Scientist: The target is an HPr-rel-A system PqqD family peptide chaperone from an unclassified Thioalkalivibrio: MSDNALQIVQGVHLRQCGEQWAAFHVGTGDTHLLDAVAGEILHCLRERGPLRRSDLSDCLEWDDAGGGPLAEWVAALLNHRLIREHVECLRGNAD

The starting binder is a nanobody, numbered sequentially along its chain: DVQLQASGGGSVQAGGSLRLSCVASQNISSAYALGWYRQVPGSQRERVALIVLDRTFYAGSVEGRFTISRDNAKNSIYLQMNNLKPEDSAVYYCRAKRRRAYWGQGTQVTVSS

Co-folded model of the target and the binder:
């Protein structure tokens, strides 16, 4: 359950300005200023599509065997609704 | 392209101290993660200490004994190692992460009983 893939919420767009990132949601008009780590997470997800937390750690090239620093950034991005968990039952288990 | 040069390793008796240094060839202020890793032959490389933005993280086995720090003006990362134990013997590698990860060549630390 907690190892569902993560993905960017539909309608969220990224802009990088120097070392700062901003996320803009076209549907709501919300804008979020992000630190470099949050921006890199969203960049990975934009480039690679949905990733489980372990795959995200690999994409960032972090050795995060103990759930270390990545977990806090992921939780913050989930709380801000910039990412969501990708539910496995996309096809309603019709298969 | 960033090159990292690690130094400061050596031999020390248990209980001793060493300070490792890692100098970058370019400005590292844009790197969001800086760290020290270590490897014993035949084992996987393990994280020892990490700076992510303004926060620090340590492996449980070194917490309270090791301190990671950075000096952006000197493009340097440091690892102060106190109360060294034989199990701390390893090759220590520094790492800087921007979009890509860059690794130093490693510096040997040997702690004798």
């Amino acid at each position: 359950m907690s190892d569902n893939a993560l993905q960017i919420v539909q309608g969220v767009h990224l802009r990088q300005c120097g070392e700062q990132w901003a996320a803009f949601h076209v549907g709501t008009g919300d804008t979020h200023l992000l630190d470099a780590v949050a921006g890199e997470i969203l960049h990975c997800l934009r480039e690679r599509g949905p990733l489980r937390r372990s795959d995200l750690s690999d994409c960032l090239e972090w050795d995060d065997a103990g759930g270390g620093p990545l977990a806090e950034w992921v939780a913050a991005l989930l709380n801000h609704r910039l990412i969501r968990e990708h539910v496995e039952c996309l096809r309603g288990n019709a298969d | 392209d960033v090159q990292l040069q690690a130094s400061g390793g050596g031999s020390v008796q248990a209980g001793g101290s060493l300070r490792l240094s890692c100098v970058a060839s370019q400005n590292i202020s844009s790197a969001y993660a800086l760290g020290w890793y270590r490897q014993v032959p035949g084992s996987q490389r393990e994280r020892v200490a990490l700076i992510v933005l303004d926060r620090t993280f340590y492996a449980g086995s070194v917490e309270g004994r090791f301190t990671i720090s950075r000096d952006n003006a000197k493009n340097s990362i440091y690892l102060q190692m106190n109360n060294l134990k034989p199990e701390d013997s390893a090759v220590y590698y520094c790492r800087a992460k921007r979009r890509r990860a860059y690794w130093g060549q490693g510096t040997q630390v040997t702690v004798s009983s």

How does it sit?

Colleague: All structures and binding effects here are predicted, not measured. The binder's CDR1 reaches target E19, V37, E40 and W62. CDR2 covers a largely hydrophobic patch including V37, W62, P69 and W73, while CDR3's basic residues meet target E40 and E61.

Scientist: Binder L53, in CDR2, rests against target D35, V37 and W73. How would L53G fare?

Colleague: Likely worse than the start, our running best. No reliable pose emerges, perhaps because glycine leaves that patch uncovered.

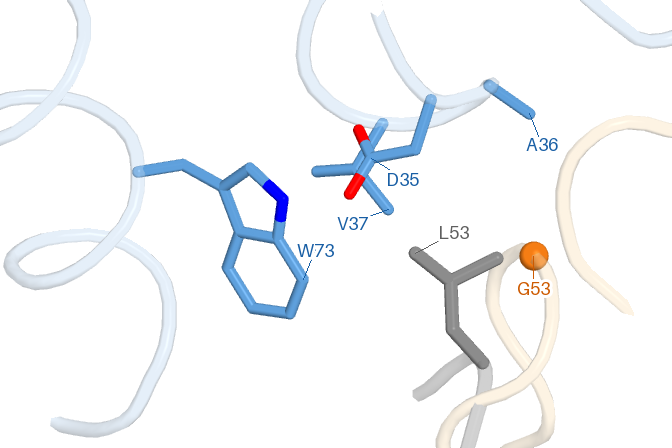
L53G near target D35, V37 and W73, with the old side chain gray, the new orange and target residues blue. The close-ups each come from a single predicted structure, whose polar contacts are dashed; the description keeps to bonds found in a majority of the models.

Scientist: How does L53K, at the same leucine, alter the interaction?

Colleague: It is predicted to weaken, and the pose is uncertain. Despite nearby D35, a charge may suit V37 and W73 poorly.

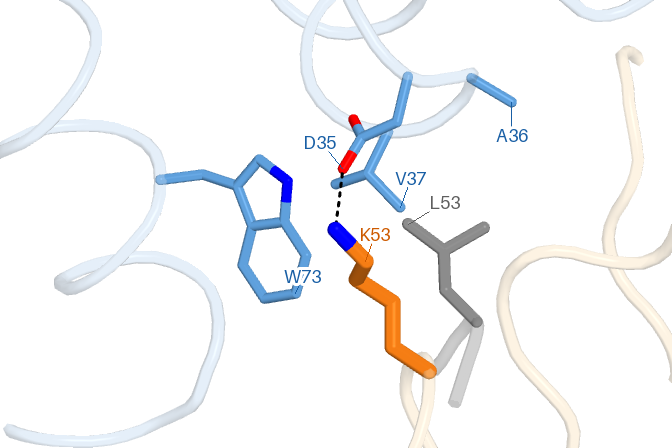
L53K near target D35, V37 and W73.

Scientist: Binder S30, in CDR1, touches target E19. In which direction does S30R push binding?

Colleague: Downward, as modelled. Arginine might seem a natural partner for glutamate, but there is no dependable pose to explain the drop.

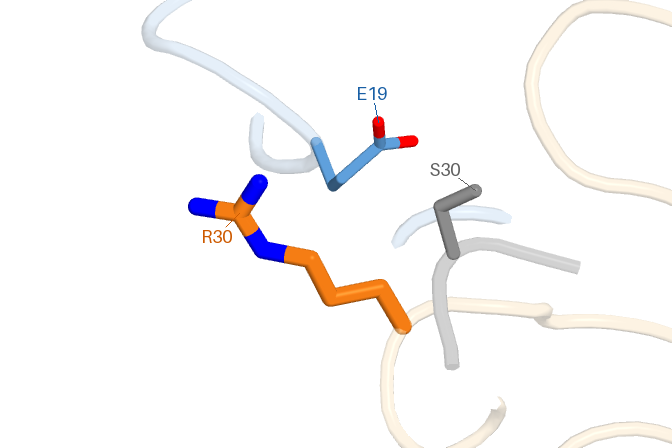
S30R beside target E19.

Scientist: Binder R99, in CDR3, forms a salt bridge with target E40 and a hydrogen bond to H43. Which way does binding move with R99A?

Colleague: Down, in the prediction. Alanine can make neither bond, but with the pose unresolved, the cause stays open.

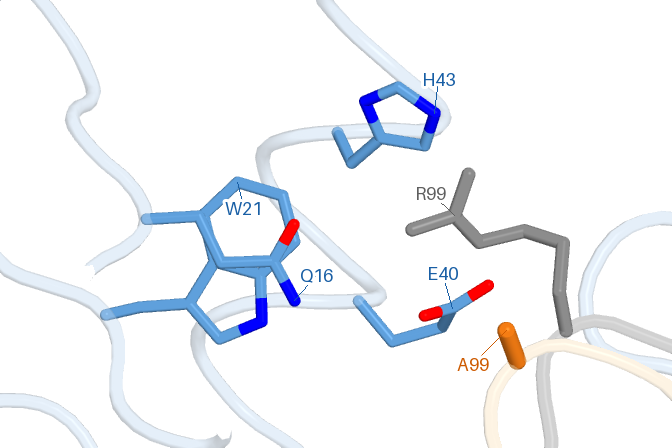
R99A near target E40 and H43.

Scientist: Does S30H, replacing the serine against target E19, make the binder less effective?

Colleague: No, likely about equally effective. Histidine keeps the contact and hydrogen-bonds to E19, apparently for little net gain.

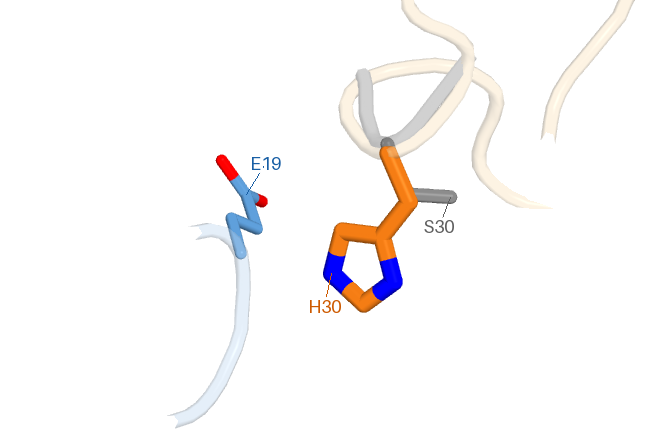
S30H beside target E19.

Scientist: Binder R95, in CDR3, forms a salt bridge with target E61 and bonds to its backbone. How would R95N fare with L53H, at the leucine against V37 and W73?

Colleague: Likely worse than the running best, with no clear placement. Losing either the charge pair or the hydrophobic cover could be responsible.

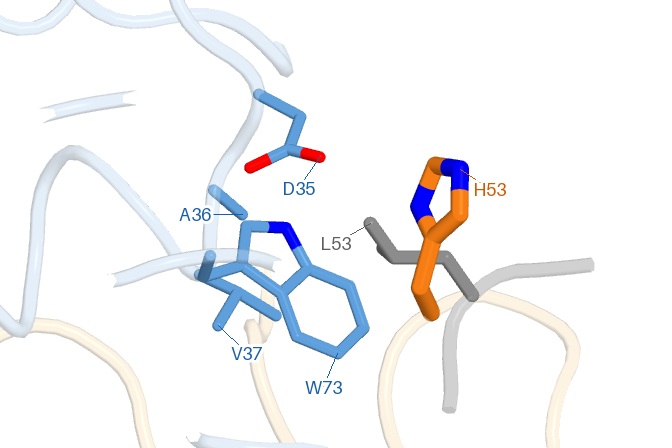
L53H near target D35, V37 and W73.

Scientist: Binder R55, in CDR2, pairs with target E72. How does R55Y, with L53T at that same leucine, alter the interaction?

Colleague: It is expected to diminish, and the pose is unsettled. A charge disappears and a hydrophobic side chain shrinks; their effects can't be separated.

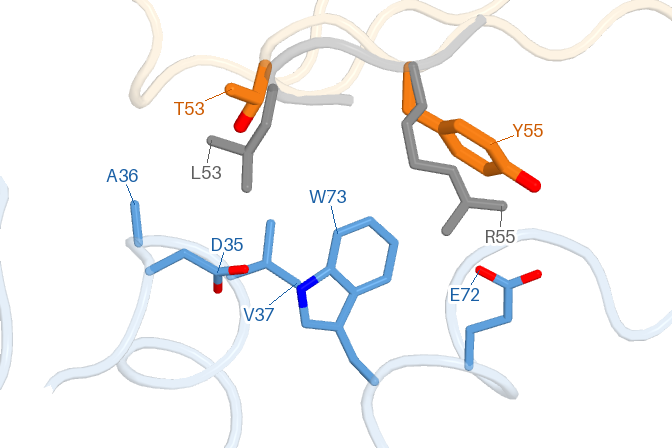
L53T and R55Y laid onto the earlier pose, near target V37, E72 and W73.

Scientist: Binder S29, in CDR1, has no lasting target contact. Where does S29F push binding?

Colleague: Downward, as computed, without a trustworthy pose. Contacts don't explain it, though a bulky ring might disturb the loop.

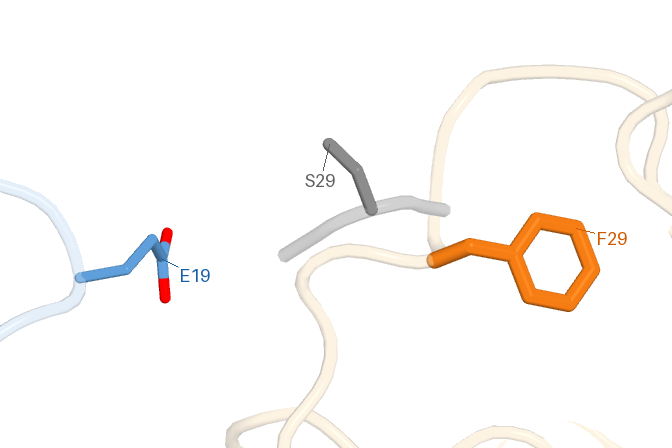
S29F near target E19.

Scientist: Which way does binding move with L53G plus R99D, replacing the leucine on target V37 and the arginine on E40?

Colleague: Down, by prediction, with placement uncertain. L53G is already unfavorable alone, and aspartate might also repel E40.

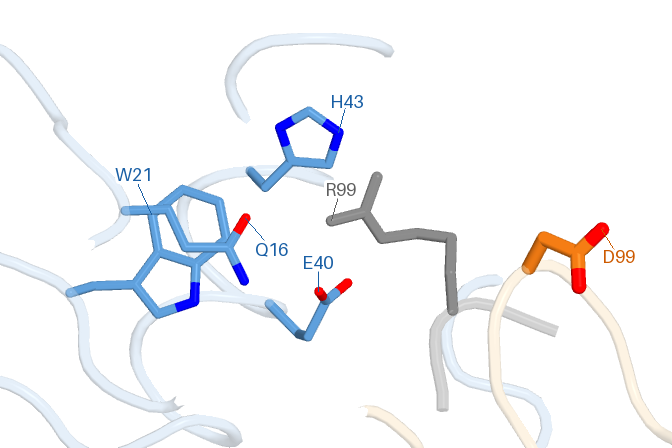
R99D near target E40 and H43.

Scientist: Does R99G, removing the side chain that meets target E40 and H43, make the binder less effective?

Colleague: Yes, likely less effective. The pose is doubtful; glycine may loosen CDR3.

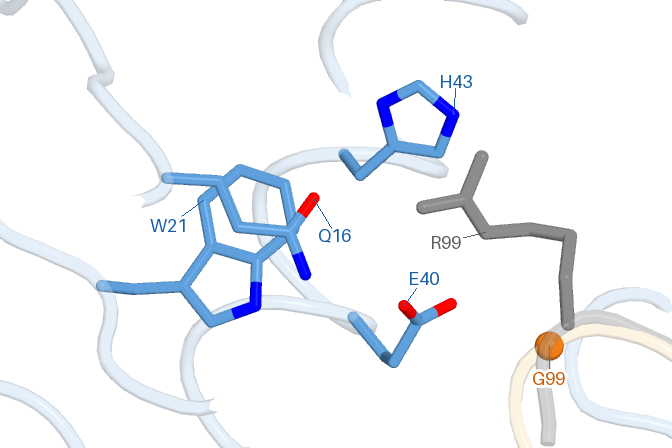
R99G laid onto the earlier pose, near target E40 and H43.

Scientist: How would R99S, at that same arginine, fare?

Colleague: Likely on par with the running best, although serine holds no steady target contact. The salt bridge therefore looks dispensable, and its loss alone can't explain alanine or glycine.

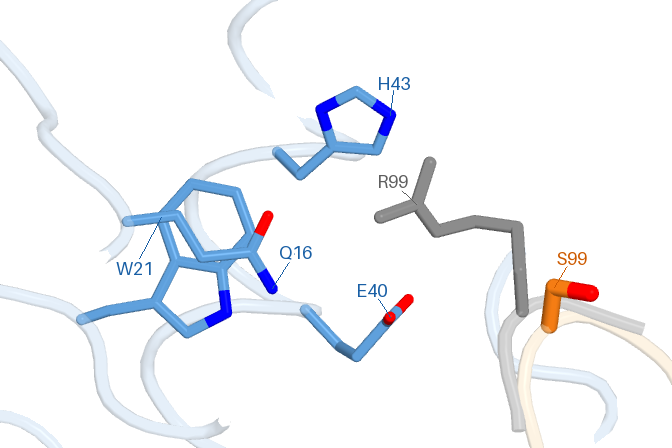
R99S near target E40 and H43.

Scientist: How does R99S together with L53F, at the leucine against target V37 and W73, alter the interaction?

Colleague: The modelled interaction weakens, with no firm pose. Since R99S alone is tolerated, suspicion falls on phenylalanine, suggesting that shape matters as well as hydrophobicity.

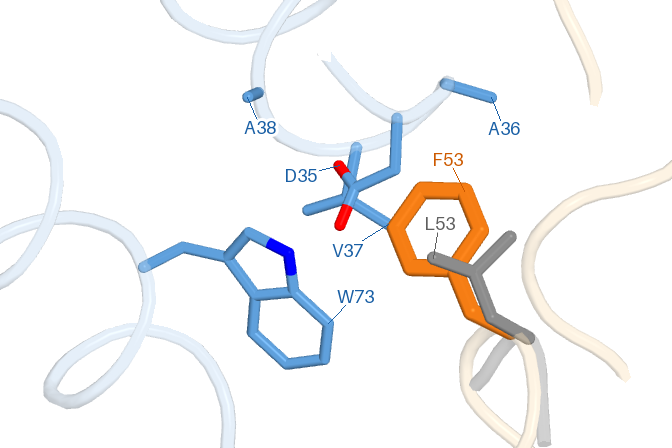
L53F laid onto the earlier pose, near target D35, V37 and W73.

Scientist: Binder Y32, in CDR1, lies against target V37, E40 and W62. Where does Y32H push binding when paired with L53R, at the leucine sharing V37?

Colleague: Downward, in the prediction, and the pose is unreliable. Arginine may repeat lysine's mismatch at 53, but neither mutation is isolated here.

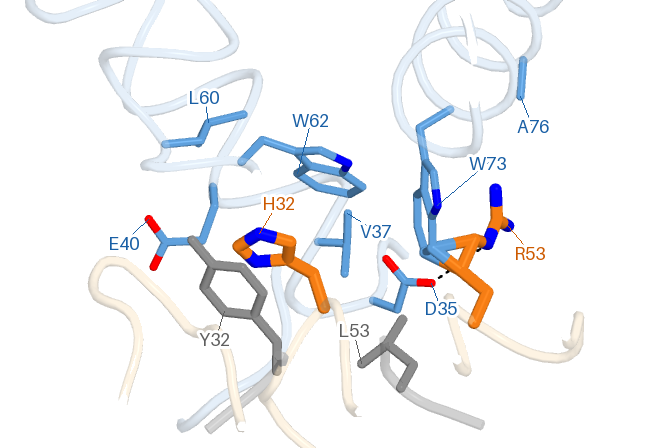
Y32H and L53R near target D35, V37, E40, W62 and W73.

Scientist: Binder F57, in CDR2, touches target P69, and R95 pairs with E61. Which way does binding move with F57Y and R95F?

Colleague: Sharply upward, as predicted, making this the running best. Y57 keeps P69, contacts E72 and hydrogen-bonds to it. F95 gives up E61 for target W62, which binder A33 now touches too. Both the new bond and the aromatic packing could contribute.

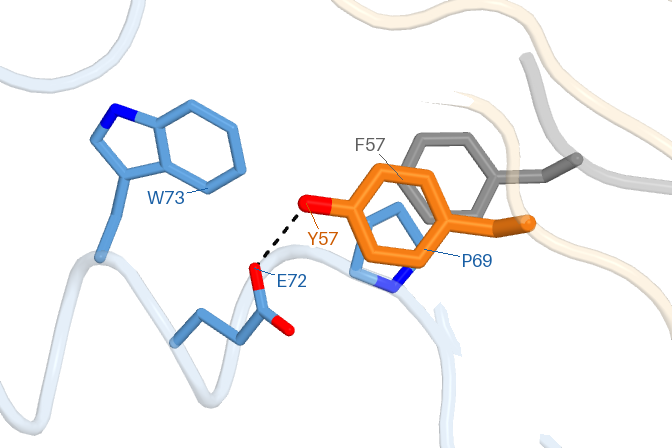
F57Y near target P69, E72 and W73.

Scientist: Does Y57F, removing the hydroxyl bonded to target E72 while keeping F95, make the binder less effective?

Colleague: Yes, likely far less effective, with no convincing pose. This step isolates the hydroxyl, which appears to anchor this design. R95F alone can't account for the gain.

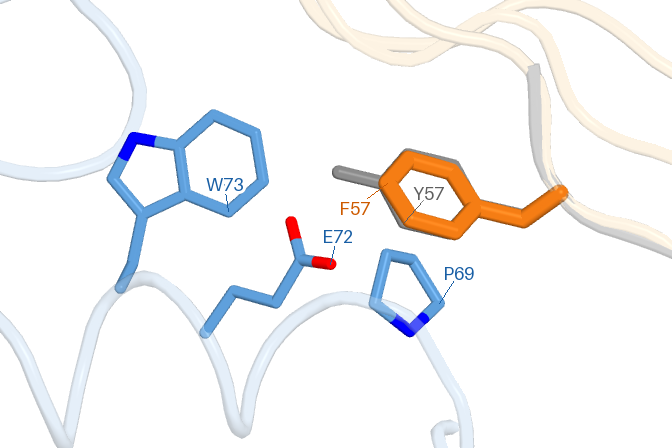
Y57F laid onto the earlier pose, near target P69, E72 and W73.

Scientist: Binder S30 now only grazes target E19, while Y32 meets A36, V37, E40 and W62. How would S30T with Y32R fare?

Colleague: Likely far worse than the running best, with the pose in doubt. Arginine may fit the tyrosine's partly nonpolar site poorly, though threonine could share the blame.

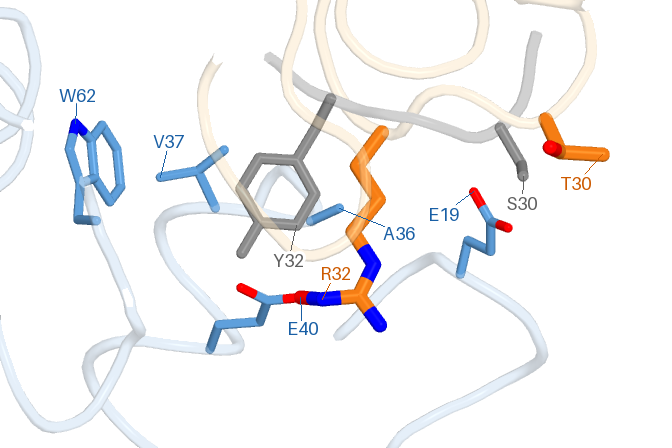
Y32R and S30T near target E19, A36, V37, E40 and W62.

Scientist: How do S30M, at that grazing serine, and A33I, at the CDR1 alanine against target W62, alter the interaction?

Colleague: They are predicted to enhance it, and both carry forward. M30 still only brushes E19, while I33 may cover W62 more fully, though neither is tested alone. Binder R47 gains target P69, and K97 gains W62 and a salt bridge with E40. Packing is lost between Y32 and W62, K97 and E61, and R99 and E40.

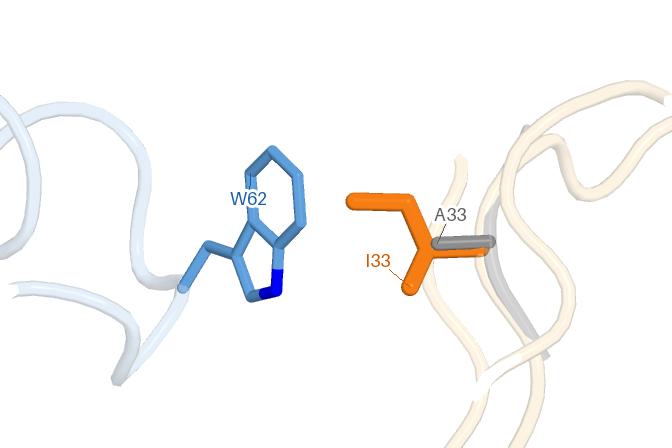
A33I beside target W62.

Scientist: Binder Y32 now contacts target A36, V37 and E40, hydrogen-bonding to E40. Where does Y32H alone push binding?

Colleague: Upward, as modelled, giving a new running best. Histidine keeps A36 and hydrogen-bonds to E19 instead, while binder K97 regains E61. The smaller ring may suit the repacked interface. Its earlier pairing with L53R, in a different background, shows no such benefit.

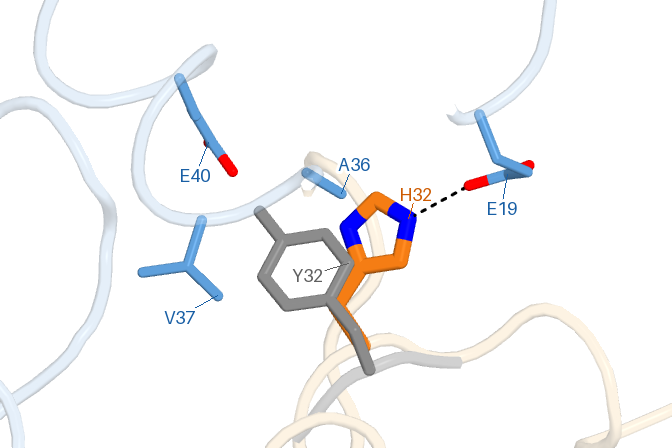
Y32H near target E19, A36, V37 and E40.

Scientist: Binder R98, in CDR3, forms a salt bridge with target E19. Which way does binding move with R98H?

Colleague: It is predicted to stay about flat, so R98 remains. Histidine touches E19 and hydrogen-bonds to it, perhaps replacing the salt bridge adequately, while binder K97 loses its packing against E61.

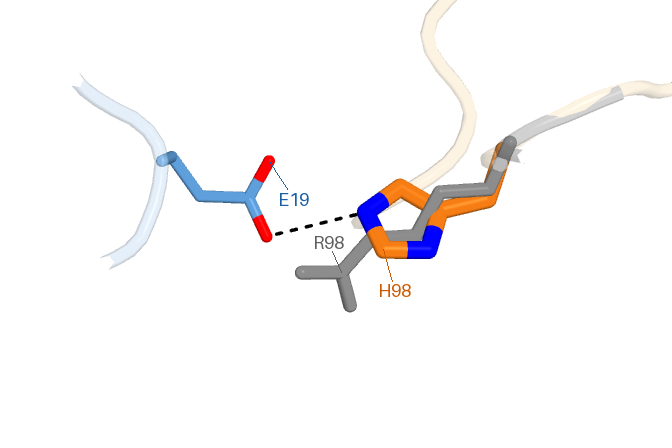
R98H beside target E19.

Scientist: Which design is best overall?

Colleague: The one carrying S30M, Y32H, A33I, F57Y and R95F. It is predicted to bind far better than the start, with a confidently modelled interface: DVQLQASGGGSVQAGGSLRLSCVASQNISMAHILGWYRQVPGSQRERVALIVLDRTYYAGSVEGRFTISRDNAKNSIYLQMNNLKPEDSAVYYCFAKRRRAYWGQGTQVTVSS

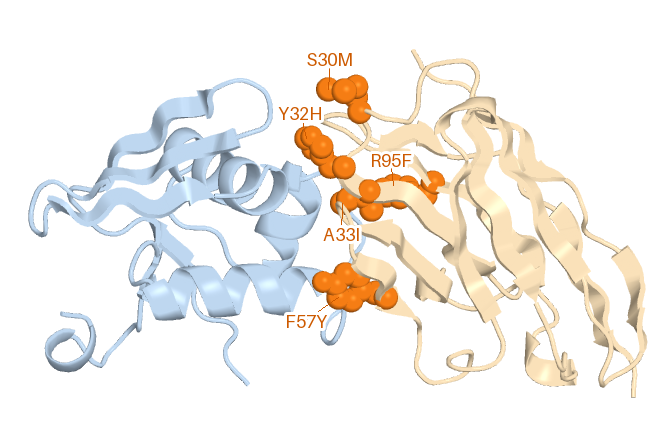
The final complex, with the target pale blue, the binder pale orange and side chains differing from the start as orange spheres.

Scientist: What does this target want from a binder?

Colleague: The predictions favor hydrophobic cover around target W62, supplied by binder I33, L50, V52 and F95. They favor leucine at 53 against target D35 and V37, since every variant replacing it fares worse. The clearest single requirement is tyrosine at 57, its ring against target P69 and W73 and its hydroxyl bonded to E72.

Around that core, they favor hydrogen-bond donors and positive charges facing the target's acids. Binder H32 and R98 meet E19, with histidine also serving at 98, and K97 pairs with E40. Framework residues join in, with Y37 bonding to target D63's backbone and R47 resting on P69.

They disfavor a bulky ring at 29, and alanine or glycine at 99, although serine is tolerated there. Positive charge alone is no recipe either: arginine at 30 and lysine at 53 both lower predicted binding despite nearby acids.